# Side-chain requirements of a minibinder against a bacterial head-tail adaptor protein

The target is a bacterial head-tail adaptor protein, or possibly one domain of it, with the sequence: MYYLRPGNLYKDFVIEPLMAEKSTTGRAATKYDTESRQLLRGVLSDASPEVIERFSQNAHPVTHQIVQRGKPKAKDGDRLILENRAYYVEGVDPLGNLGLYTLYYVQQREDTHNGN

The starting design is a 66-residue minibinder with the sequence: SEEEVEELEEEIDEIAALLVLRAMNIINKDGDFPSDEDRNDVVDAIAIEIELIKNLMKEEIREKYQ

The two are predicted to dock like this:
């Protein structure tokens, strides 16, 4: 059947906000709020070759894009959790000024853990 | 039925999201704008048209199943 079933494409990502926290030695450590229950409904897509190349000069290459309806619910540095997969937000494009859609550029990693 | 209408509306929402993605990939690849303001005006116009088409399709489905 070539017809897509309704609800296949929108997924509920758990937003884990980036937390700025220093260790007792003064070294910066990356932590995420794993107690968050905030959800982001988005359509996940592989990044096109053009998007991969556009972000190839970033510290973290982009692997996927997520389209969200509405204004941004996540910011640069947050991670988005779907099942056992983590998607780290590398860019947020609020798509113009009207807040109708938001486009996230994300890097997939296999496990949910600190971004070390 | 209401269930059939809801399924069609969900499909329309998904198509709209894919259209947004496709449009932005084109703009990011080939767009050449004199300013960020001009780019944002085009992006806004596209998003408005996608939302308009989406809502018109949903309205037509609701009228059909009344």

The site on the target spans a strand surface (including Val43, Gln65, Val67, Leu103 and Tyr101), a loop from Arg5 to Tyr10 and another from Leu95 to Leu100. Its charged residues include Arg69 and Asp93 on the strands and Glu50 and Arg54 on a helix. The binder's first helix runs from the Arg5 loop across the strands to the target's helix, while its second lies along the Leu95 loop.

All structures and effects described here are computed, and none rests on a binding measurement. Every edit is made in the binder, and each mutant is built from and compared with the incumbent, the best design up to that point.

## 1. Glu11 to Met and Glu51 to Phe

In the mutant carrying Glu11 to Met and Glu51 to Phe, the predicted bond with the target is weaker than in the incumbent. Met11, in the first helix, gains a contact with target Pro6. Phe51, in the second, still rests against target Leu100 and Tyr101 but cannot make the glutamate's hydrogen bond to Tyr101. Binder Asp44 also loses its hydrogen bond to the backbone of target Leu98. The missing polar contacts may outweigh the new nonpolar one.

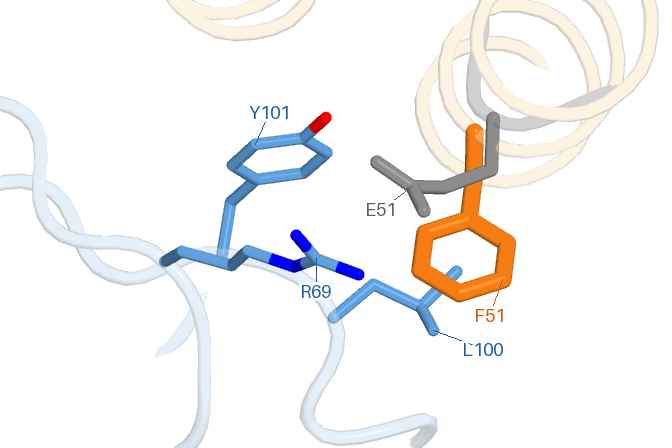
Glu51 to Phe beside target Arg69, Leu100 and Tyr101, with the old side chain gray, the new one orange and the target's residues blue. In every panel, a dashed line is a polar contact in that particular model; the description keeps to bonds found in a majority of the models.

## 2. Ile48 to Leu and Ile50 to Ala

Introduced together into the incumbent, Ile48 to Leu and Ile50 to Ala produce a predicted loss in binding. Locally, little changes on the second helix: position 48 still meets target Leu98, and position 50 still only grazes target Tyr101. Binder Val20, however, loses contact with target Val67, which suggests a small shift in how the helices sit. Neither edit can be singled out.

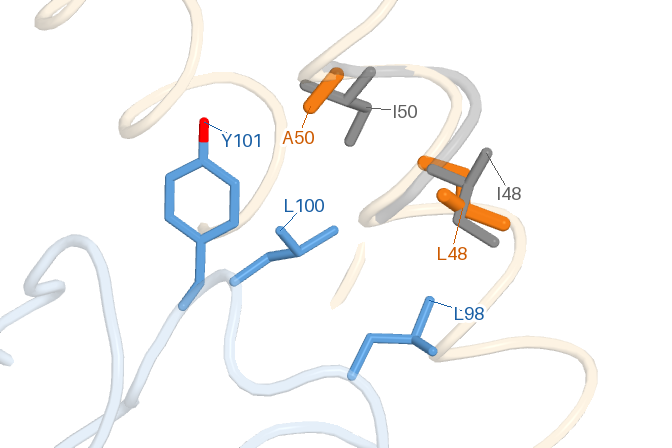
Ile48 to Leu and Ile50 to Ala, with target Leu98, Leu100 and Tyr101.

## 3. Glu51 to Asp

Grafting Glu51 to Asp onto the incumbent loosens its modelled grip on the target. Aspartate keeps the charge and the hydrogen bond to target Tyr101 but, being one methylene shorter, no longer lies against that ring or target Leu100. Taken with the phenylalanine mutant, this suggests that the position needs both a polar tip and enough length to pack.

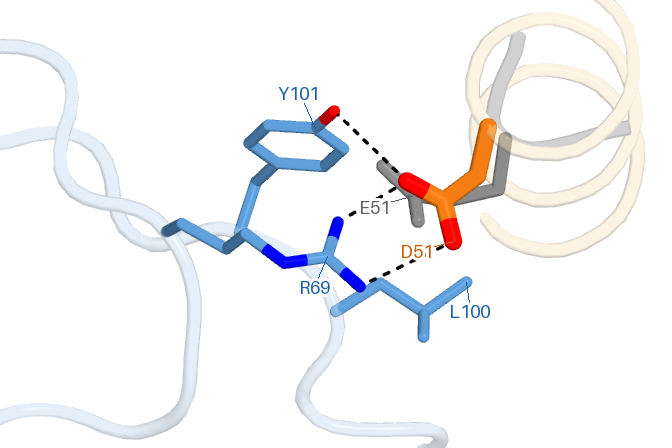
Glu51 to Asp, with target Arg69, Leu100 and Tyr101.

## 4. Leu21 to Glu

The complex formed by the binder bearing Leu21 to Glu is predicted to be far looser than that of the incumbent. Leu21, midway along the first helix, covers target Gln65 and Val67. The mutant cannot be placed reliably on the target, so its contacts are unknown. A likely cause is the cost of stripping water from a carboxylate and pressing it against a valine.

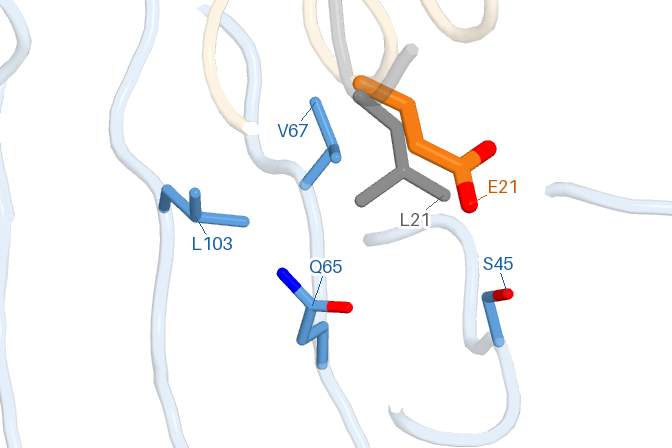
Leu21 to Glu, overlaid on the earlier design's pose, with target Ser45, Gln65, Val67 and Leu103.

## 5. Val20 to Phe

With Val20 to Phe, the computed bond with the target is much weaker than in the incumbent. The valine fits against target Val67 and Tyr101, whereas the mutant has no dependable binding position. Both side chains are hydrophobic, so the difficulty is probably one of shape, with too little room for an aromatic ring.

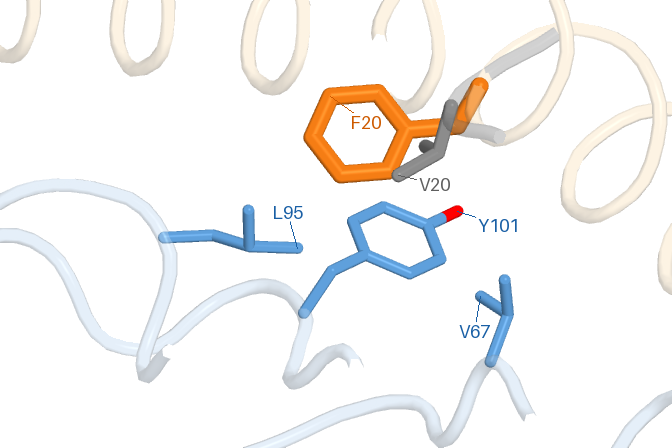
Val20 to Phe, with target Val67, Leu95 and Tyr101.

## 6. Leu21 to Arg and Ala47 to Val

Introducing Leu21 to Arg and Ala47 to Val produces a large loss in predicted binding. In the incumbent, Leu21 meets target Gln65 and Val67, and Ala47, on the second helix, meets target Leu100; the mutant's placement is uncertain. Together with the glutamate result, this suggests that position 21 accepts neither sign of charge, although Val47 may contribute.

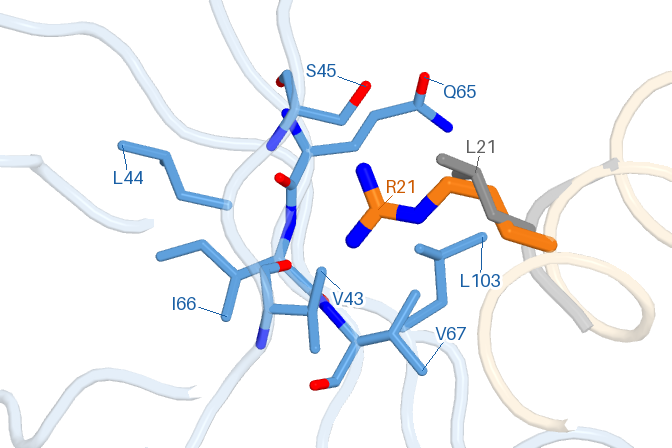
Leu21 to Arg, overlaid on the earlier design's pose, with target residues including Gln65, Val67 and Leu103.

## 7. Glu11 to Met

Grafting Glu11 to Met alone onto the incumbent leaves its predicted grip essentially unchanged, and the edit is not kept. Neither side chain holds a lasting contact with the target, and the Pro6 contact of the first mutant does not recur. That mutant's loss therefore probably comes from Phe51.

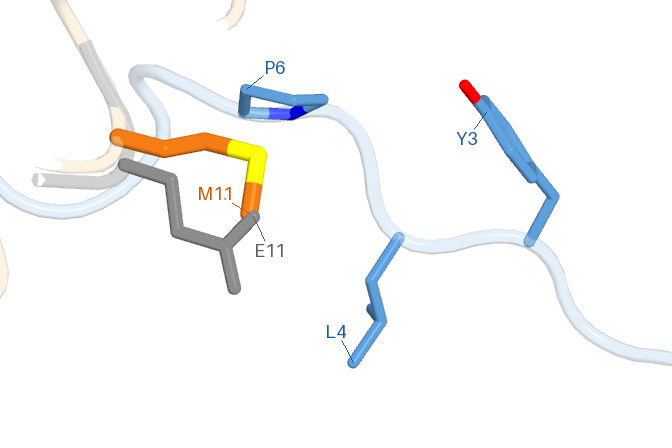
Glu11 to Met, with target Tyr3, Leu4 and Pro6.

## 8. Asp13 to Glu

The complex formed by the binder bearing Asp13 to Glu is expected to be about as tight as the incumbent's. Either acid forms a salt bridge from the first helix to target Arg69, whose flexible side chain presumably absorbs the difference in length. Asp13 stays.

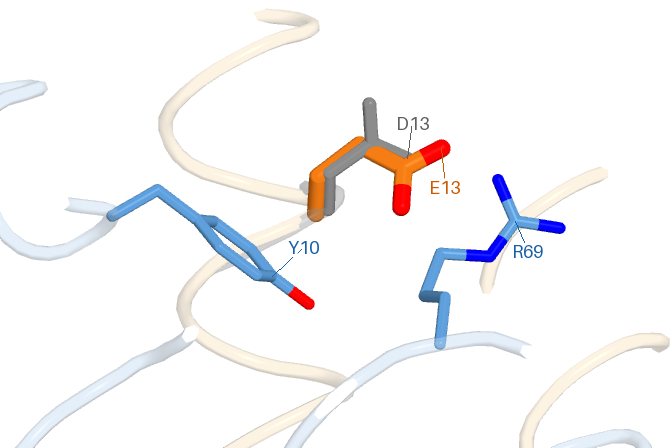
Asp13 to Glu, with target Tyr10 and Arg69.

## 9. Glu10 to Ser and Val20 to Thr

In the mutant combining Glu10 to Ser and Val20 to Thr, the modelled bond is weaker than in the incumbent. Ser10 gives up a marginal contact with target Gly7. Thr20 still meets target Tyr101 but loses target Val67, while binder Glu51 trades its packing against Tyr101 for a salt bridge to target Arg69. Threonine resembles valine in shape, so its hydroxyl may be unwelcome on this nonpolar patch, but the two edits are not separated.

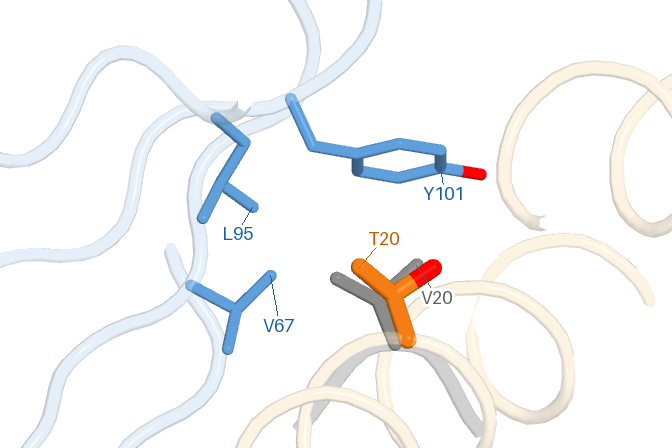
Val20 to Thr, with target Val67, Leu95 and Tyr101.

## 10. Asn28 to Asp

Introduced into the incumbent, Asn28 to Asp produces a predicted gain in binding. Late in the first helix, the asparagine hydrogen-bonds to target Arg54 and Tyr105. Aspartate, of nearly the same shape, replaces these contacts with a salt bridge to that arginine. The charge pair apparently more than repays both the lost tyrosine bond and the proximity of the acidic target Asp93. This mutant becomes the incumbent.

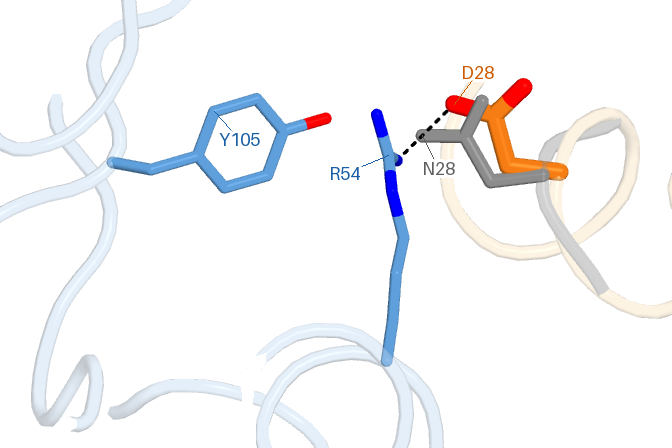
Asn28 to Asp, with target Arg54 and Tyr105.

## 11. Asn40 to Leu

Grafting Asn40 to Leu onto the incumbent greatly loosens its computed grip. Asn40, on the second helix, lies against target Gly96, and the mutant finds no well-defined position on the target. Glycine presents mainly backbone, which may suit a compact amide better than a branched hydrocarbon.

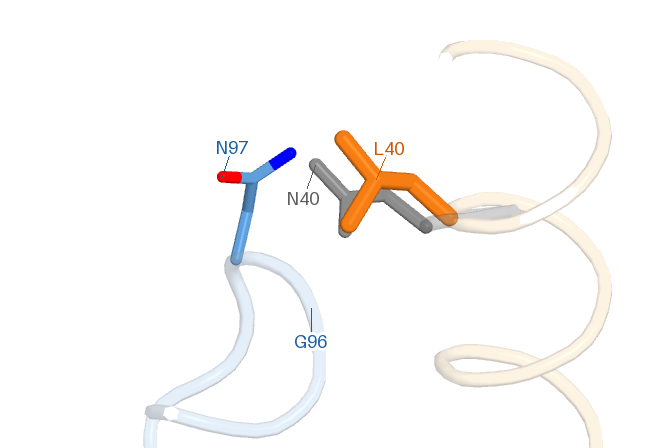
Asn40 to Leu, with target Gly96 and Asn97.

## 12. Ala17 to Ile and Glu51 to Lys

The complex bearing Ala17 to Ile and Glu51 to Lys is predicted to be far looser than the incumbent's, and its geometry is unreliable. Ala17, on the first helix, nestles among target Tyr10, Val43 and Val67, where isoleucine may be too large. In this incumbent, Glu51 forms a salt bridge with target Arg69 alongside its Leu100 and Tyr101 contacts, so lysine could turn attraction into repulsion. Either edit might suffice.

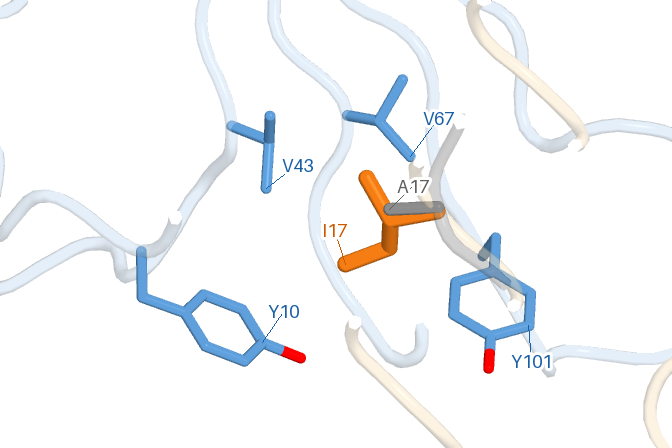
Ala17 to Ile, with target Tyr10, Val43, Val67 and Tyr101.

## 13. Leu21 to Glu in the Asp28 background

With Leu21 to Glu, now alongside Asp28, the predicted bond is again much weaker than in the incumbent. Leucine's packing against target Gln65 and Val67 gives way to no identifiable binding arrangement. The salt bridge gained at position 28 evidently cannot compensate for a charge at the centre of the interface.

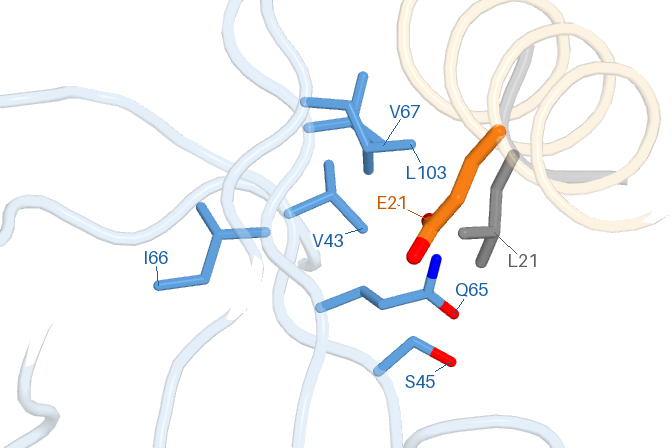
Leu21 to Glu, overlaid on the earlier design's pose, with target residues including Val43, Gln65 and Val67.

## 14. Arg39 to His and Lys54 to Leu

Introduced into the incumbent, Arg39 to His and Lys54 to Leu produce a large computed loss in binding. Both second-helix positions disengage from the target. His39 abandons the arginine's salt bridge with target Asp93, which also no longer lies near binder Asp28. Leu54 removes a positive charge near target Arg69, but binder Lys58 approaches instead. The lost salt bridge is a plausible cause, though it is not tested alone.

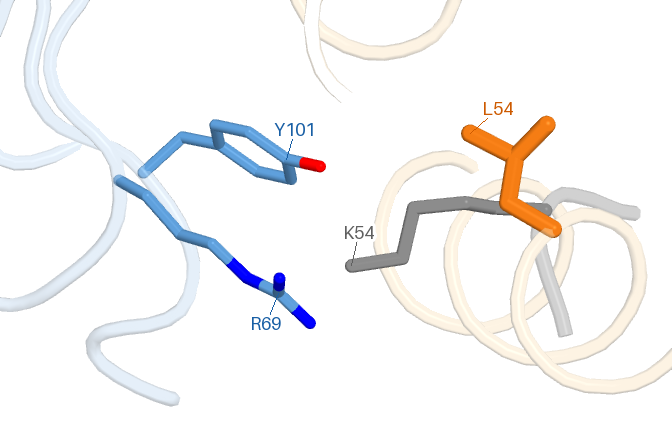
Lys54 to Leu, with target Arg69 and Tyr101.

## 15. Glu14 to Asp and Lys54 to Arg

Grafting Glu14 to Asp and Lys54 to Arg onto the incumbent improves its predicted grip. Glu14, on the first helix, hydrogen-bonds to the backbone of target Leu9; Asp14 bonds instead to that of target Gly7 and Asn8, still touching Gly7 and Leu9 but leaving Tyr10. Binder Arg54 remains near the similarly charged target Arg69. The shorter acid may fit the loop's backbone better, but the gain belongs to the pair, and both edits are carried forward.

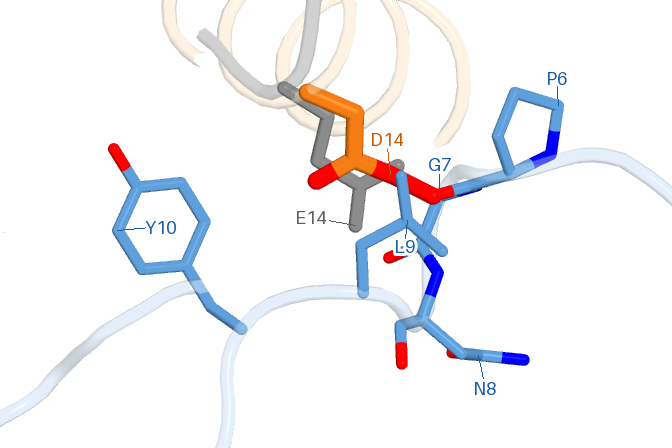
Glu14 to Asp, with the target loop from Pro6 to Tyr10.

## 16. Ala47 to Leu

The complex formed by the binder bearing Ala47 to Leu is predicted to be tighter than the incumbent's. Alanine touches target Leu100, whereas leucine reaches target Leu95 and Tyr101, probably filling spare hydrophobic space between them. The gain comes despite binder Ala17 losing contact with target Val67, and this mutant becomes the incumbent.

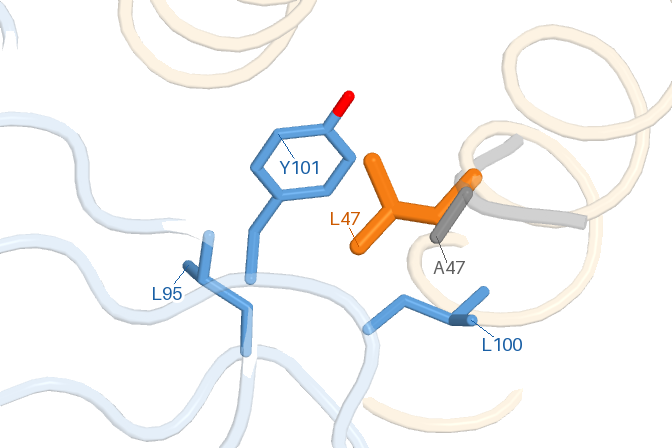
Ala47 to Leu, with target Leu95, Leu100 and Tyr101.

## 17. Glu7 to Arg

In the Glu7 to Arg mutant, the modelled bond is about as strong as in the incumbent. Glu7, early in the first helix, leans against target Arg5, while the arginine makes no persistent contact. This peripheral contact seems to contribute little, and the edit is not retained.

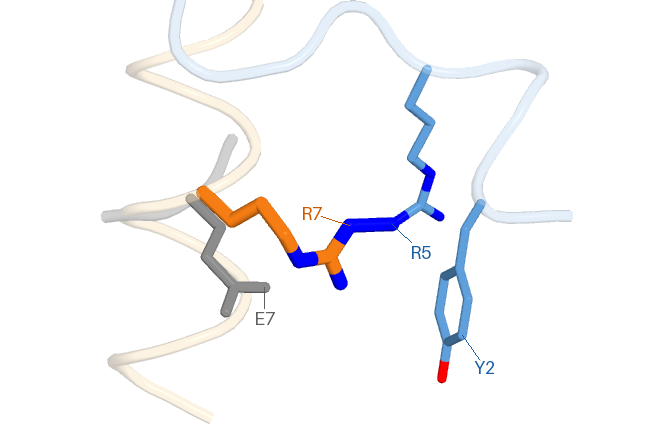
Glu7 to Arg, with target Tyr2 and Arg5.

## 18. Asp28 to Gly and Arg54 to Pro

Introducing Asp28 to Gly and Arg54 to Pro into the incumbent produces a large predicted loss in binding. Gly28 only brushes target Arg54, so that salt bridge disappears, and neighbouring binder Lys29 loses its packing and salt bridge with target Glu50. Binder Pro54 is out of contact, while binder Val43 newly touches target Gly96. Glycine and proline both tend to destabilize helices, which may compound the loss of charge pairs.

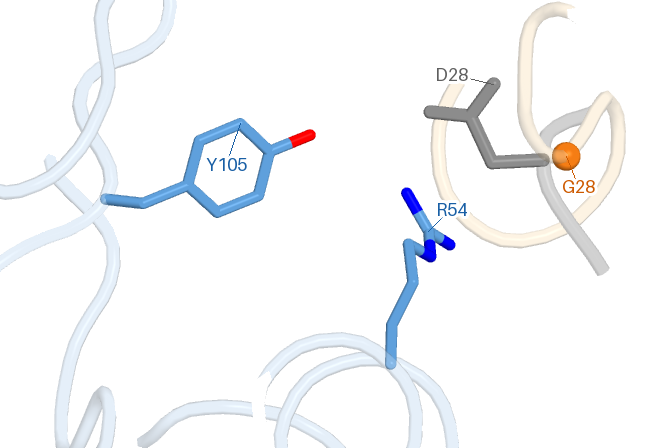
Asp28 to Gly, with target Arg54 and Tyr105.

## 19. Asn40 to Ser and Leu47 to Arg

Grafting Asn40 to Ser and Leu47 to Arg onto the incumbent sharply loosens its expected grip, leaving no trustworthy model of the complex. Serine may be too short to reproduce the asparagine's contacts with target Gly96 and Asn97. Arginine would bring a charge to the hydrophobic spot that leucine occupies beside target Leu95 and Tyr101. Their separate effects are unknown.

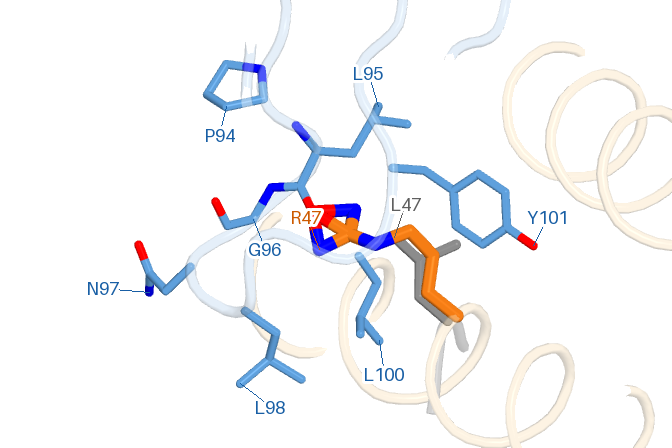
Leu47 to Arg, with target residues including Leu95, Leu100 and Tyr101.

## The final design and what the target wants

The best design overall is mutant 16, which carries Glu14 to Asp, Asn28 to Asp, Ala47 to Leu and Lys54 to Arg. It is predicted to bind far better than the starting design, through a confidently modelled interface. Its sequence is: SEEEVEELEEEIDDIAALLVLRAMNIIDKDGDFPSDEDRNDVVDAILIEIELIRNLMKEEIREKYQ

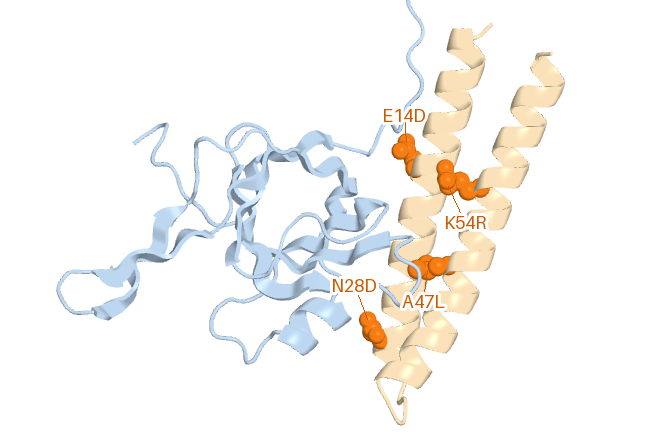
The whole final complex, with the target pale blue, the binder pale orange and the side chains that differ from the start as orange spheres.

The predictions favor a closely fitted nonpolar centre. Binder Val20 and Leu21 cover the strands around target Val67, and Leu47 reaches target Leu95 and Tyr101. Position 17 is best left small, although it is varied only in a pair. Binder Met24, Val43 and Ile48 extend the hydrophobic surface but are never tested individually.

Around this centre, the predictions favor polar side chains of matching charge and length: aspartate at binder position 28 for target Arg54, glutamate at 51 for target Arg69 and Leu100, and asparagine at 40 against target Gly96. Paired edits give less direct support to Asp14 at the backbone of target Asn8 and Leu9, to Arg39 opposite target Asp93, and to arginine at binder position 54. Positions 7, 11 and 13 tolerate the substitutions tried.

The predictions argue against charge at binder position 21, an aromatic ring at 20, leucine at 40, and a shorter or purely nonpolar side chain at 51. With less certainty, they also disfavor charge at 47 and glycine or proline within the binding helices.